A binder for this site faced the problem of covering a shallow patch of nonpolar side chains while satisfying the charged and hydroxyl-bearing groups around it. The target was a cullin neddylation domain-containing protein from Peronosporaceae, possibly a single domain of it, and the binder was a helical protein of 72 residues. All structures were computed, and each effect came from comparing predicted interfaces, not from measurement.

Target sequence: MLTNCSPKVVKVATREVEEDRKMALQASIVRVLKTRRDILEPQLMIEVAEMLVSQFVPTATAIKQNVEILIQKEYLRRHESDPTRFLYAA

Starting binder: DVREIRELFQELSDSEDDYRRVLEEISDFIEALIREAKSTKDKEEREKTEKKLEELFDLQDVFEEALEKASQ

Folding the sequences together gives this model.
Amino acid sequence: MLTNCSPKVVKVATREVEEDRKMALQASIVRVLKTRRDILEPQLMIEVAEMLVSQFVPTATAIKQNVEILIQKEYLRRHESDPTRFLYAA
Amino acid sequence: DVREIRELFQELSDSEDDYRRVLEEISDFIEALIREAKSTKDKEEREKTEKKLEELFDLQDVFEEALEKASQ
């Protein structure tokens, strides 16, 4: 509708917001896993969203992407027989 | 509630703007249910809310994938 926003400024601000959200997501995921030690994906997403709701509402895709990053960094691992079940790896 | 959202999706065009509007509504519902779950003391009511949240997260994934395809 209105198109008078500067695309260049918006793009830079969006990138910084996305990086802050990534950091918050990773910290929240690790904190939930430290507490629960063993959790199913649906419950993990709910608990992460509960921790972050005062700042932003995380999407399922964002949570899953950051879980994958943390698995690669060995902060958590998938259960051998149930890929939707996560275990704290540290 | 989740069923109503799914039914609305069947009337949408495949435009990027339509998917963004639906995703905004899903996010608003998720926020409301998260706040409800945080304040709910009754275990049975909390479990009902958490089930709805699981369904909304699943629906959100579907629409985020569709939006990504529509934007590229």
């Amino acid at each position: 509708m209105l198109t008078n926003c500067s695309p260049k400024v918006v793009k830079v601000a969006t990138r910084e917001v996305e990086e802050d959200r990534k950091m918050a997501l990773q910290a929240s995921i690790v904190r939930v896993l430290k507490t629960r030690r063993d959790i199913l994906e649906p419950q993990l997403m709910i608990e992460v969203a509960e921790m972050l709701v005062s700042q932003f509402v995380p999407t399922a895709t964002a949570i899953k992407q950051n879980v994958e990053i943390l698995i690669q960094k060995e902060y958590l691992r998938r259960h051998e027989s149930d890929p939707t079940r996560f275990l704290y790896a540290a | 509630d989740v069923r109503e959202i799914r039914e609305l999706f069947q009337e949408l065009s495949d435009s990027e703007d339509d998917y963004r509007r639906v995703l905004e509504e899903i996010s608003d519902f998720i926020e409301a249910l998260i706040r409800e779950a945080k304040s709910t003391k009754d275990k049975e009511e909390r479990e009902k809310t958490e089930k709805k949240l699981e369904e909304l997260f699943d629906l959100q994934d579907v629409f985020e994938e569709a939006l990504e395809k529509a934007s590229q």

The site comprised two target helices and the loop between them. From the binder's second helix, Ile34 lay against target Ile46, Ala49, Glu50 and Val53. From its third, Leu53 and Phe57 also met target Ile46, while Gln60, Asp61 and Glu64 made polar contacts farther along. Each mutant was compared with the parent sequence, meaning the best design up to that point.

## Mutant 1: Arg46Lys and Glu54Asp

Within the binder, the Arg46Lys and Glu54Asp changes greatly decreased predicted affinity. Both third-helix residues kept their partners: Lys46 formed the salt bridge to target Glu50, and Asp54 lay against target Pro42. Elsewhere, binder Arg35 gained a hydrogen bond to the target Val53 backbone, but Ile30 left target Val57 and Asp61 lost its hydrogen bond to target Thr61. Shorter side chains may have shifted the binder, though neither change was isolated.

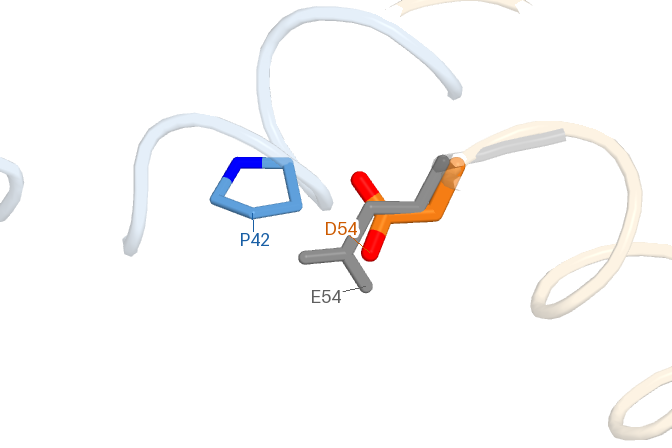
Glu54Asp beside target Pro42, with the old side chain gray, the new one orange and target residues blue. In every panel, a dashed line is a polar contact in that particular model; the text counts only contacts that most of the models share.

## Mutant 2: Arg35Asn

Judged against the parent sequence, the Arg35Asn mutant's modelled hold on the target was about the same. Arginine, on the second helix, had rested against target Val53, which the shorter asparagine only grazed. Neither that contact nor the positive charge appeared essential.

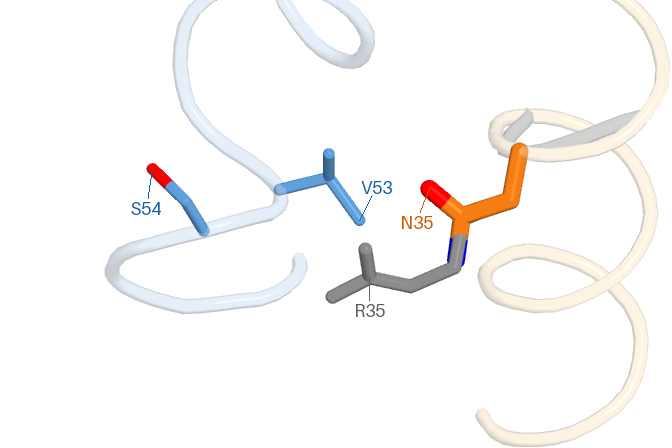
Arg35Asn with target Val53 and Ser54.

## Mutant 3: Glu64Leu

Following Glu64Leu, the complex was predicted to be far less stable. The third-helix glutamate had lain against target Thr59 and hydrogen-bonded to Thr61; with leucine, the binder could not be placed reliably. A wholly nonpolar side chain may have been unsuited to these hydroxyl-bearing neighbors.

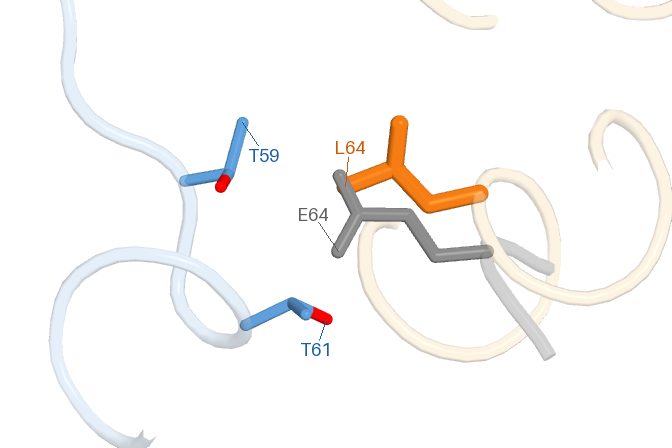
Glu64Leu with target Thr59 and Thr61.

## Mutant 4: Glu50Ala

In terms of predicted binding, Glu50Ala was a large step backward. Binder Glu50, on the third helix, had touched target Ile46 while lying near the like charge of target Glu50. Alanine removed that possible repulsion, yet no dependable arrangement emerged. The long polar side chain apparently contributed more than its charge cost.

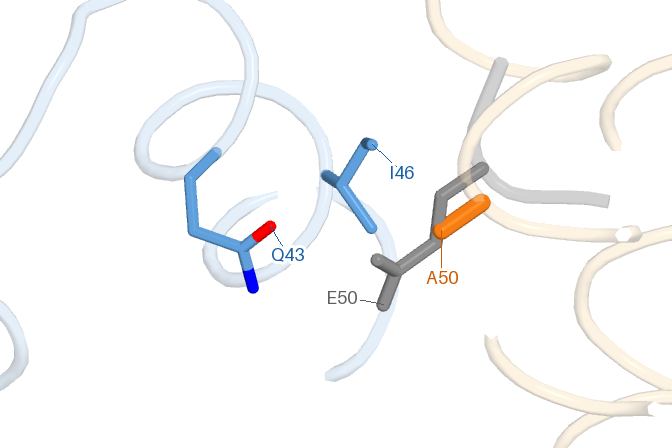
Binder Glu50Ala with target Gln43 and Ile46.

## Mutant 5: Arg46Gln and Asp61Asn

The Arg46Gln and Asp61Asn mutant probably bound much less strongly, according to the prediction. Neutral amides cannot form salt bridges. Gln46 lost the link to target Glu50, and Asn61 traded the bridge to target Lys64 and hydrogen bond to Thr61 for glancing contacts. Binder Arg35 and Lys38 also lost contacts, although Glu64 gained a hydrogen bond to the target Thr61 backbone. Charge pairing seemed important, but the two changes could not be separated.

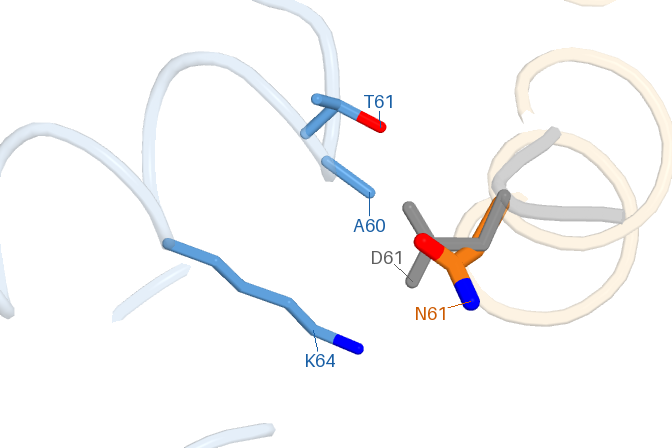
Asp61Asn with target Ala60, Thr61 and Lys64.

## Mutant 6: Arg35Lys and Glu50Ile

Together, Arg35Lys and Glu50Ile sharply weakened the computed affinity. The original residues had touched target Val53 and Ile46, respectively, but the mutant's position was uncertain. Since position 35 had tolerated asparagine and position 50 had not tolerated alanine, isoleucine was the likelier cause.

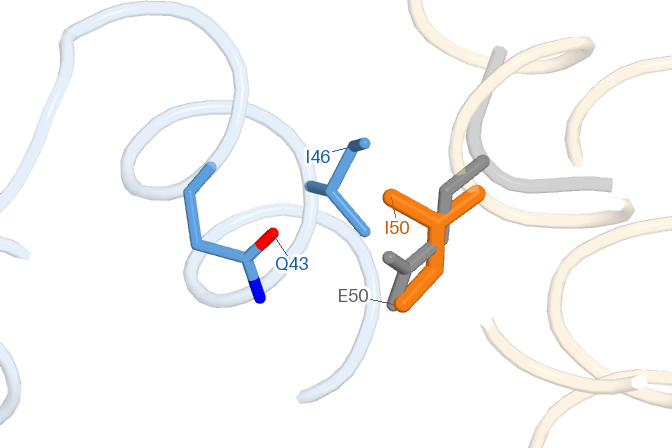
Binder Glu50Ile with target Gln43 and Ile46.

## Mutant 7: Glu31Ser and Glu64Gln

The Glu31Ser and Glu64Gln changes decreased the binder's predicted affinity. Glu31, on the second helix, had lain across target Val53 and Val57, which serine scarcely reached. Gln64 only brushed target Thr61, without the former hydrogen bond, and binder Arg35 left target Val53. Thinner coverage of the valines offered one explanation, though either change could have contributed.

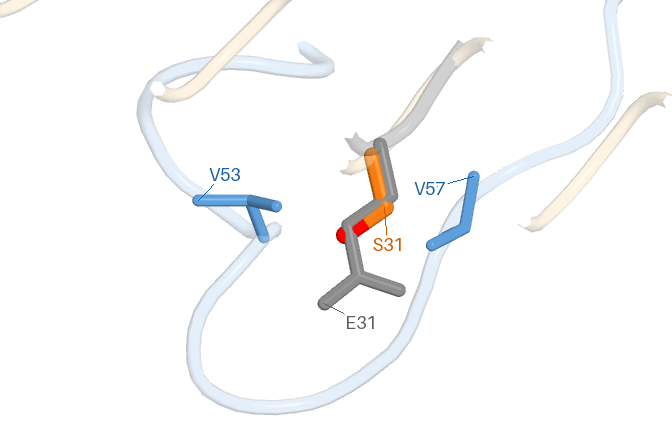
Glu31Ser with target Val53 and Val57.

## Mutant 8: Glu31Val and Glu50Leu

Against the parent sequence, the Glu31Val and Glu50Leu mutant's modelled hold was far looser. Both glutamates had touched nonpolar target residues, the valines and Ile46, so hydrocarbon replacements were chemically plausible. Nevertheless, no reliable complex formed in the model. This matched the other losses of binder Glu50, leaving the effect of Val31 unresolved.

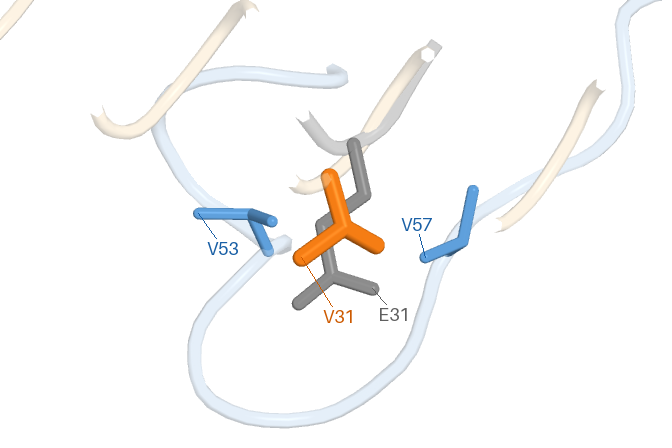
Glu31Val with target Val53 and Val57.

## Mutant 9: Leu53Glu

After Leu53Glu, the computed complex was much less stable. Binder Leu53 had made a hydrophobic contact with target Ile46 from the third helix, and the mutant had no well-defined placement. Burying a carboxylate against hydrocarbon strips away its water without supplying a polar partner, which probably explained the loss.

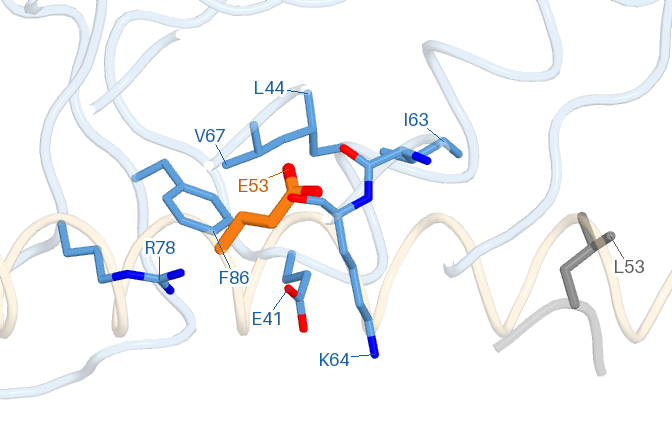
Leu53Glu, with the mutant laid onto the earlier design's pose, and target Glu41, Leu44, Ile63, Lys64, Val67, Arg78 and Phe86.

## Mutant 10: Arg35Lys

For predicted binding, Arg35Lys was neither a clear gain nor a clear loss. Lysine preserved the positive charge and rested against target Val53 as arginine had. Its tolerance here pointed more firmly to Glu50Ile as the damaging change in mutant 6.

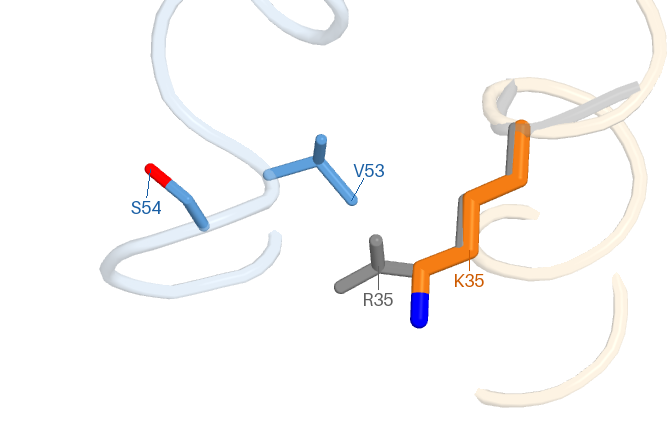
Arg35Lys with target Val53 and Ser54.

## Mutant 11: Ile34Met and Glu54Asp

The Ile34Met and Glu54Asp mutant was expected to bind far less strongly. Ile34 had sat at the center of the nonpolar patch and Glu54 against target Pro42, but the mutant could not be docked with confidence. Flexible methionine may have fitted poorly. However, Glu54Asp had also been present in mutant 1 and could have accounted for both losses.

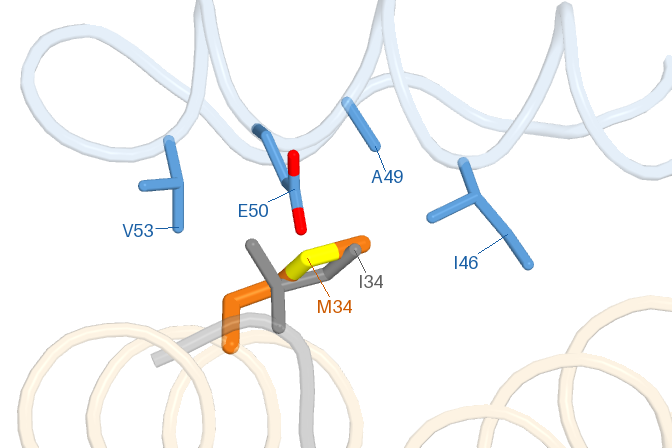
Ile34Met with target Ile46, Ala49, Glu50 and Val53.

## Mutant 12: Ala37Leu and Glu64Thr

The combination of Ala37Leu and Glu64Thr improved predicted affinity, and this mutant became the parent sequence. Ala37, on the second helix, had just reached target Glu50; leucine lightly touched target Ile46 as well. Thr64 remained polar but only grazed target Thr61, giving up the hydrogen bond, and binder Arg46 lost its salt bridge. The contacts did not explain the gain. Leucine may have filled spare room, but neither change was tested alone.

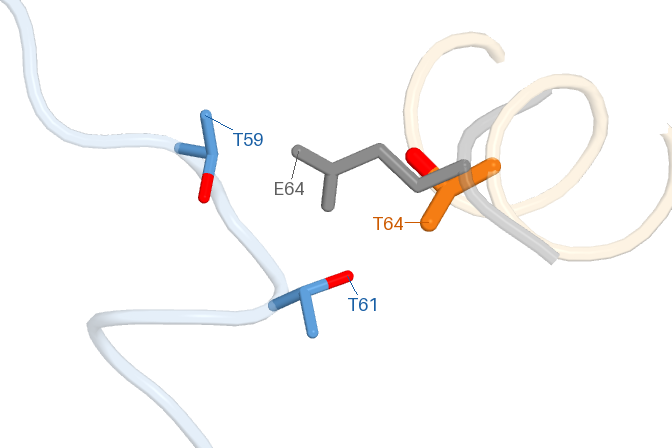
Glu64Thr with target Thr59 and Thr61.

## Mutant 13: Leu37Ile and Gln60Lys

Within the new parent sequence, Leu37Ile and Gln60Lys greatly decreased predicted affinity and left the binder's placement uncertain. Gln60, on the third helix, had lain against target Thr59 and hydrogen-bonded to the Ala60 backbone. Lysine cannot accept a hydrogen bond as an amide can, while β-branched isoleucine suits a helix less well than leucine. Either could have been responsible.

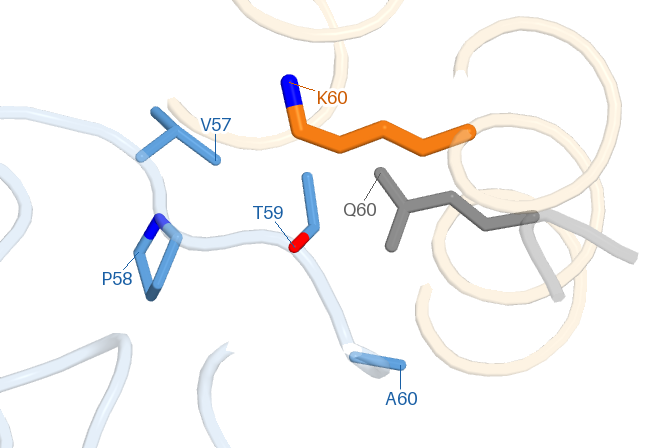
Gln60Lys with target Val57, Pro58, Thr59 and Ala60.

## Mutant 14: Phe57Trp

Compared with the parent sequence, the Phe57Trp mutant's modelled hold was much looser. Tryptophan retained phenylalanine's contacts with target Met45, Ile46 and Ala60 and added Ala49, while the salt bridge from binder Arg46 returned. However, binder Leu53 lost target Ile46. The larger ring may have displaced its neighbor, spoiling the fit despite its wider reach.

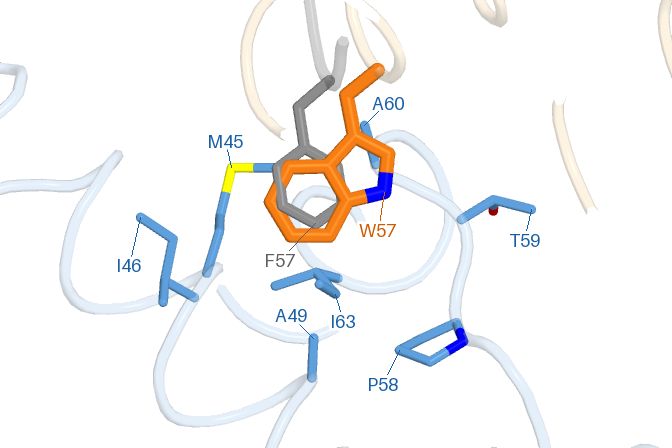
Phe57Trp with target Met45, Ile46, Ala49, Pro58, Thr59, Ala60 and Ile63.

## Mutant 15: Ile34Leu

Following Ile34Leu, the complex was predicted to be more stable, and the change was carried forward. Leucine met target Ala49, Glu50 and Val53, just as isoleucine had in the parent sequence, and binder Arg46 regained its salt bridge to target Glu50. Moving the branch farther from the backbone may have seated the helix better. The bridge alone was no guarantee, as mutant 14 had shown.

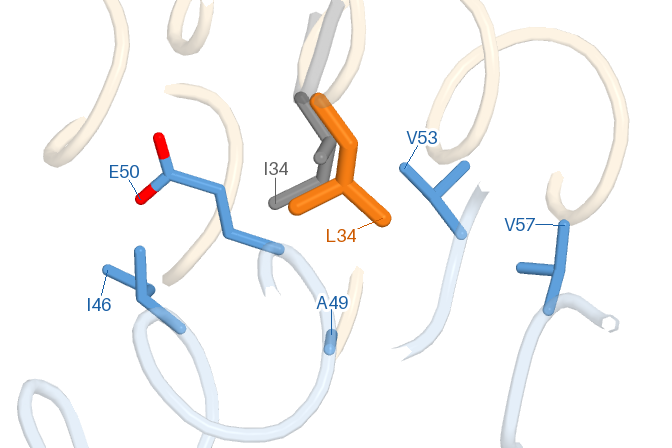
Ile34Leu with target Ile46, Ala49, Glu50, Val53 and Val57.

## Mutant 16: Glu31His and Thr64Glu

In predicted binding, Glu31His with Thr64Glu was a step backward. Histidine kept the contact with target Val57, and the restored Glu64 hydrogen-bonded to target Thr61. Binder Lys38 gained contact with target Val53, but Arg35 lost both its contact and its backbone hydrogen bond there. Restoring the bond at position 64 was therefore insufficient, although the responsible change remained unclear.

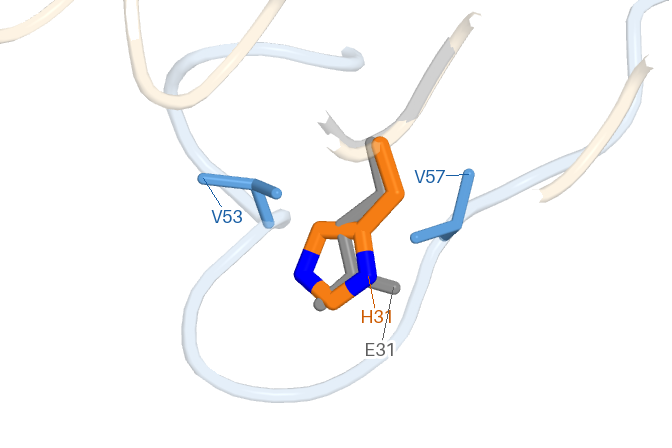
Glu31His with target Val53 and Val57.

## Mutant 17: Leu12Val

The Leu12Val mutant was expected to bind about as strongly as the parent sequence. Position 12 lay in a binder loop, and neither residue made lasting contact with the target, so a small reduction in hydrocarbon there presumably left the interface undisturbed.

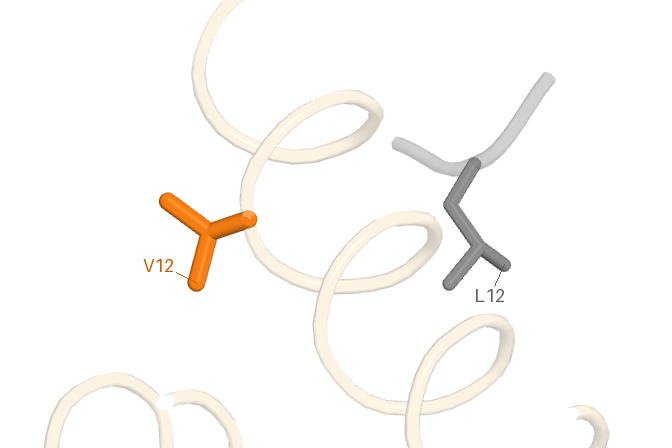
Leu12Val, with the old binder laid onto the new pose and no target residue close enough to draw.

## Mutant 18: Glu50Asp

Glu50Asp weakened the computed affinity. In this parent sequence, binder Glu50 both touched target Ile46 and hydrogen-bonded to target Gln43. Aspartate, one methylene shorter, kept the first contact but lost the second. Together with the nonpolar replacements, this suggested that the position needed both length and a polar tip.

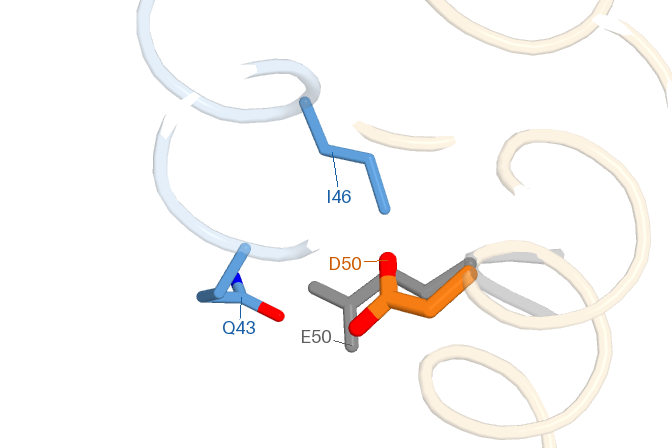
Binder Glu50Asp with target Gln43 and Ile46.

## What the predictions favored

The best design was mutant 15, carrying Ile34Leu, Ala37Leu and Glu64Thr. Its interface was modelled with confidence, and it was predicted to bind better than the starting binder.

Final binder: DVREIRELFQELSDSEDDYRRVLEEISDFIEALLRELKSTKDKEEREKTEKKLEELFDLQDVFTEALEKASQ

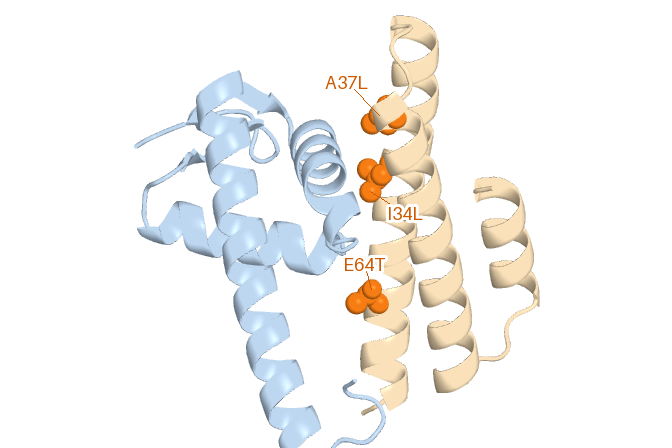
The final complex, with the target pale blue, the binder pale orange and side chains differing from the start as orange spheres.

The predictions favored a closely fitted nonpolar center: binder Leu34 over target Ala49 and Val53, Leu53 against target Ile46, and Phe57 against target Met45, Ile46 and Ala60. Around it, they favored binder Glu50 reaching target Gln43. The best design also paired binder Arg46 with target Glu50, Asp61 with target Thr61 and Lys64, and Gln60 with the target Ala60 backbone, although these were altered only in double mutants. Leu37 and Thr64 were supported as a pair, and binder positions 12 and 35 tolerated the changes tried.

The predictions argued against a carboxylate at binder position 53, tryptophan at 57, leucine at 64 and any shorter or nonpolar residue tried at 50. Less certainly, they disfavored shortening Glu54, replacing Glu31 or neutralizing both salt bridges.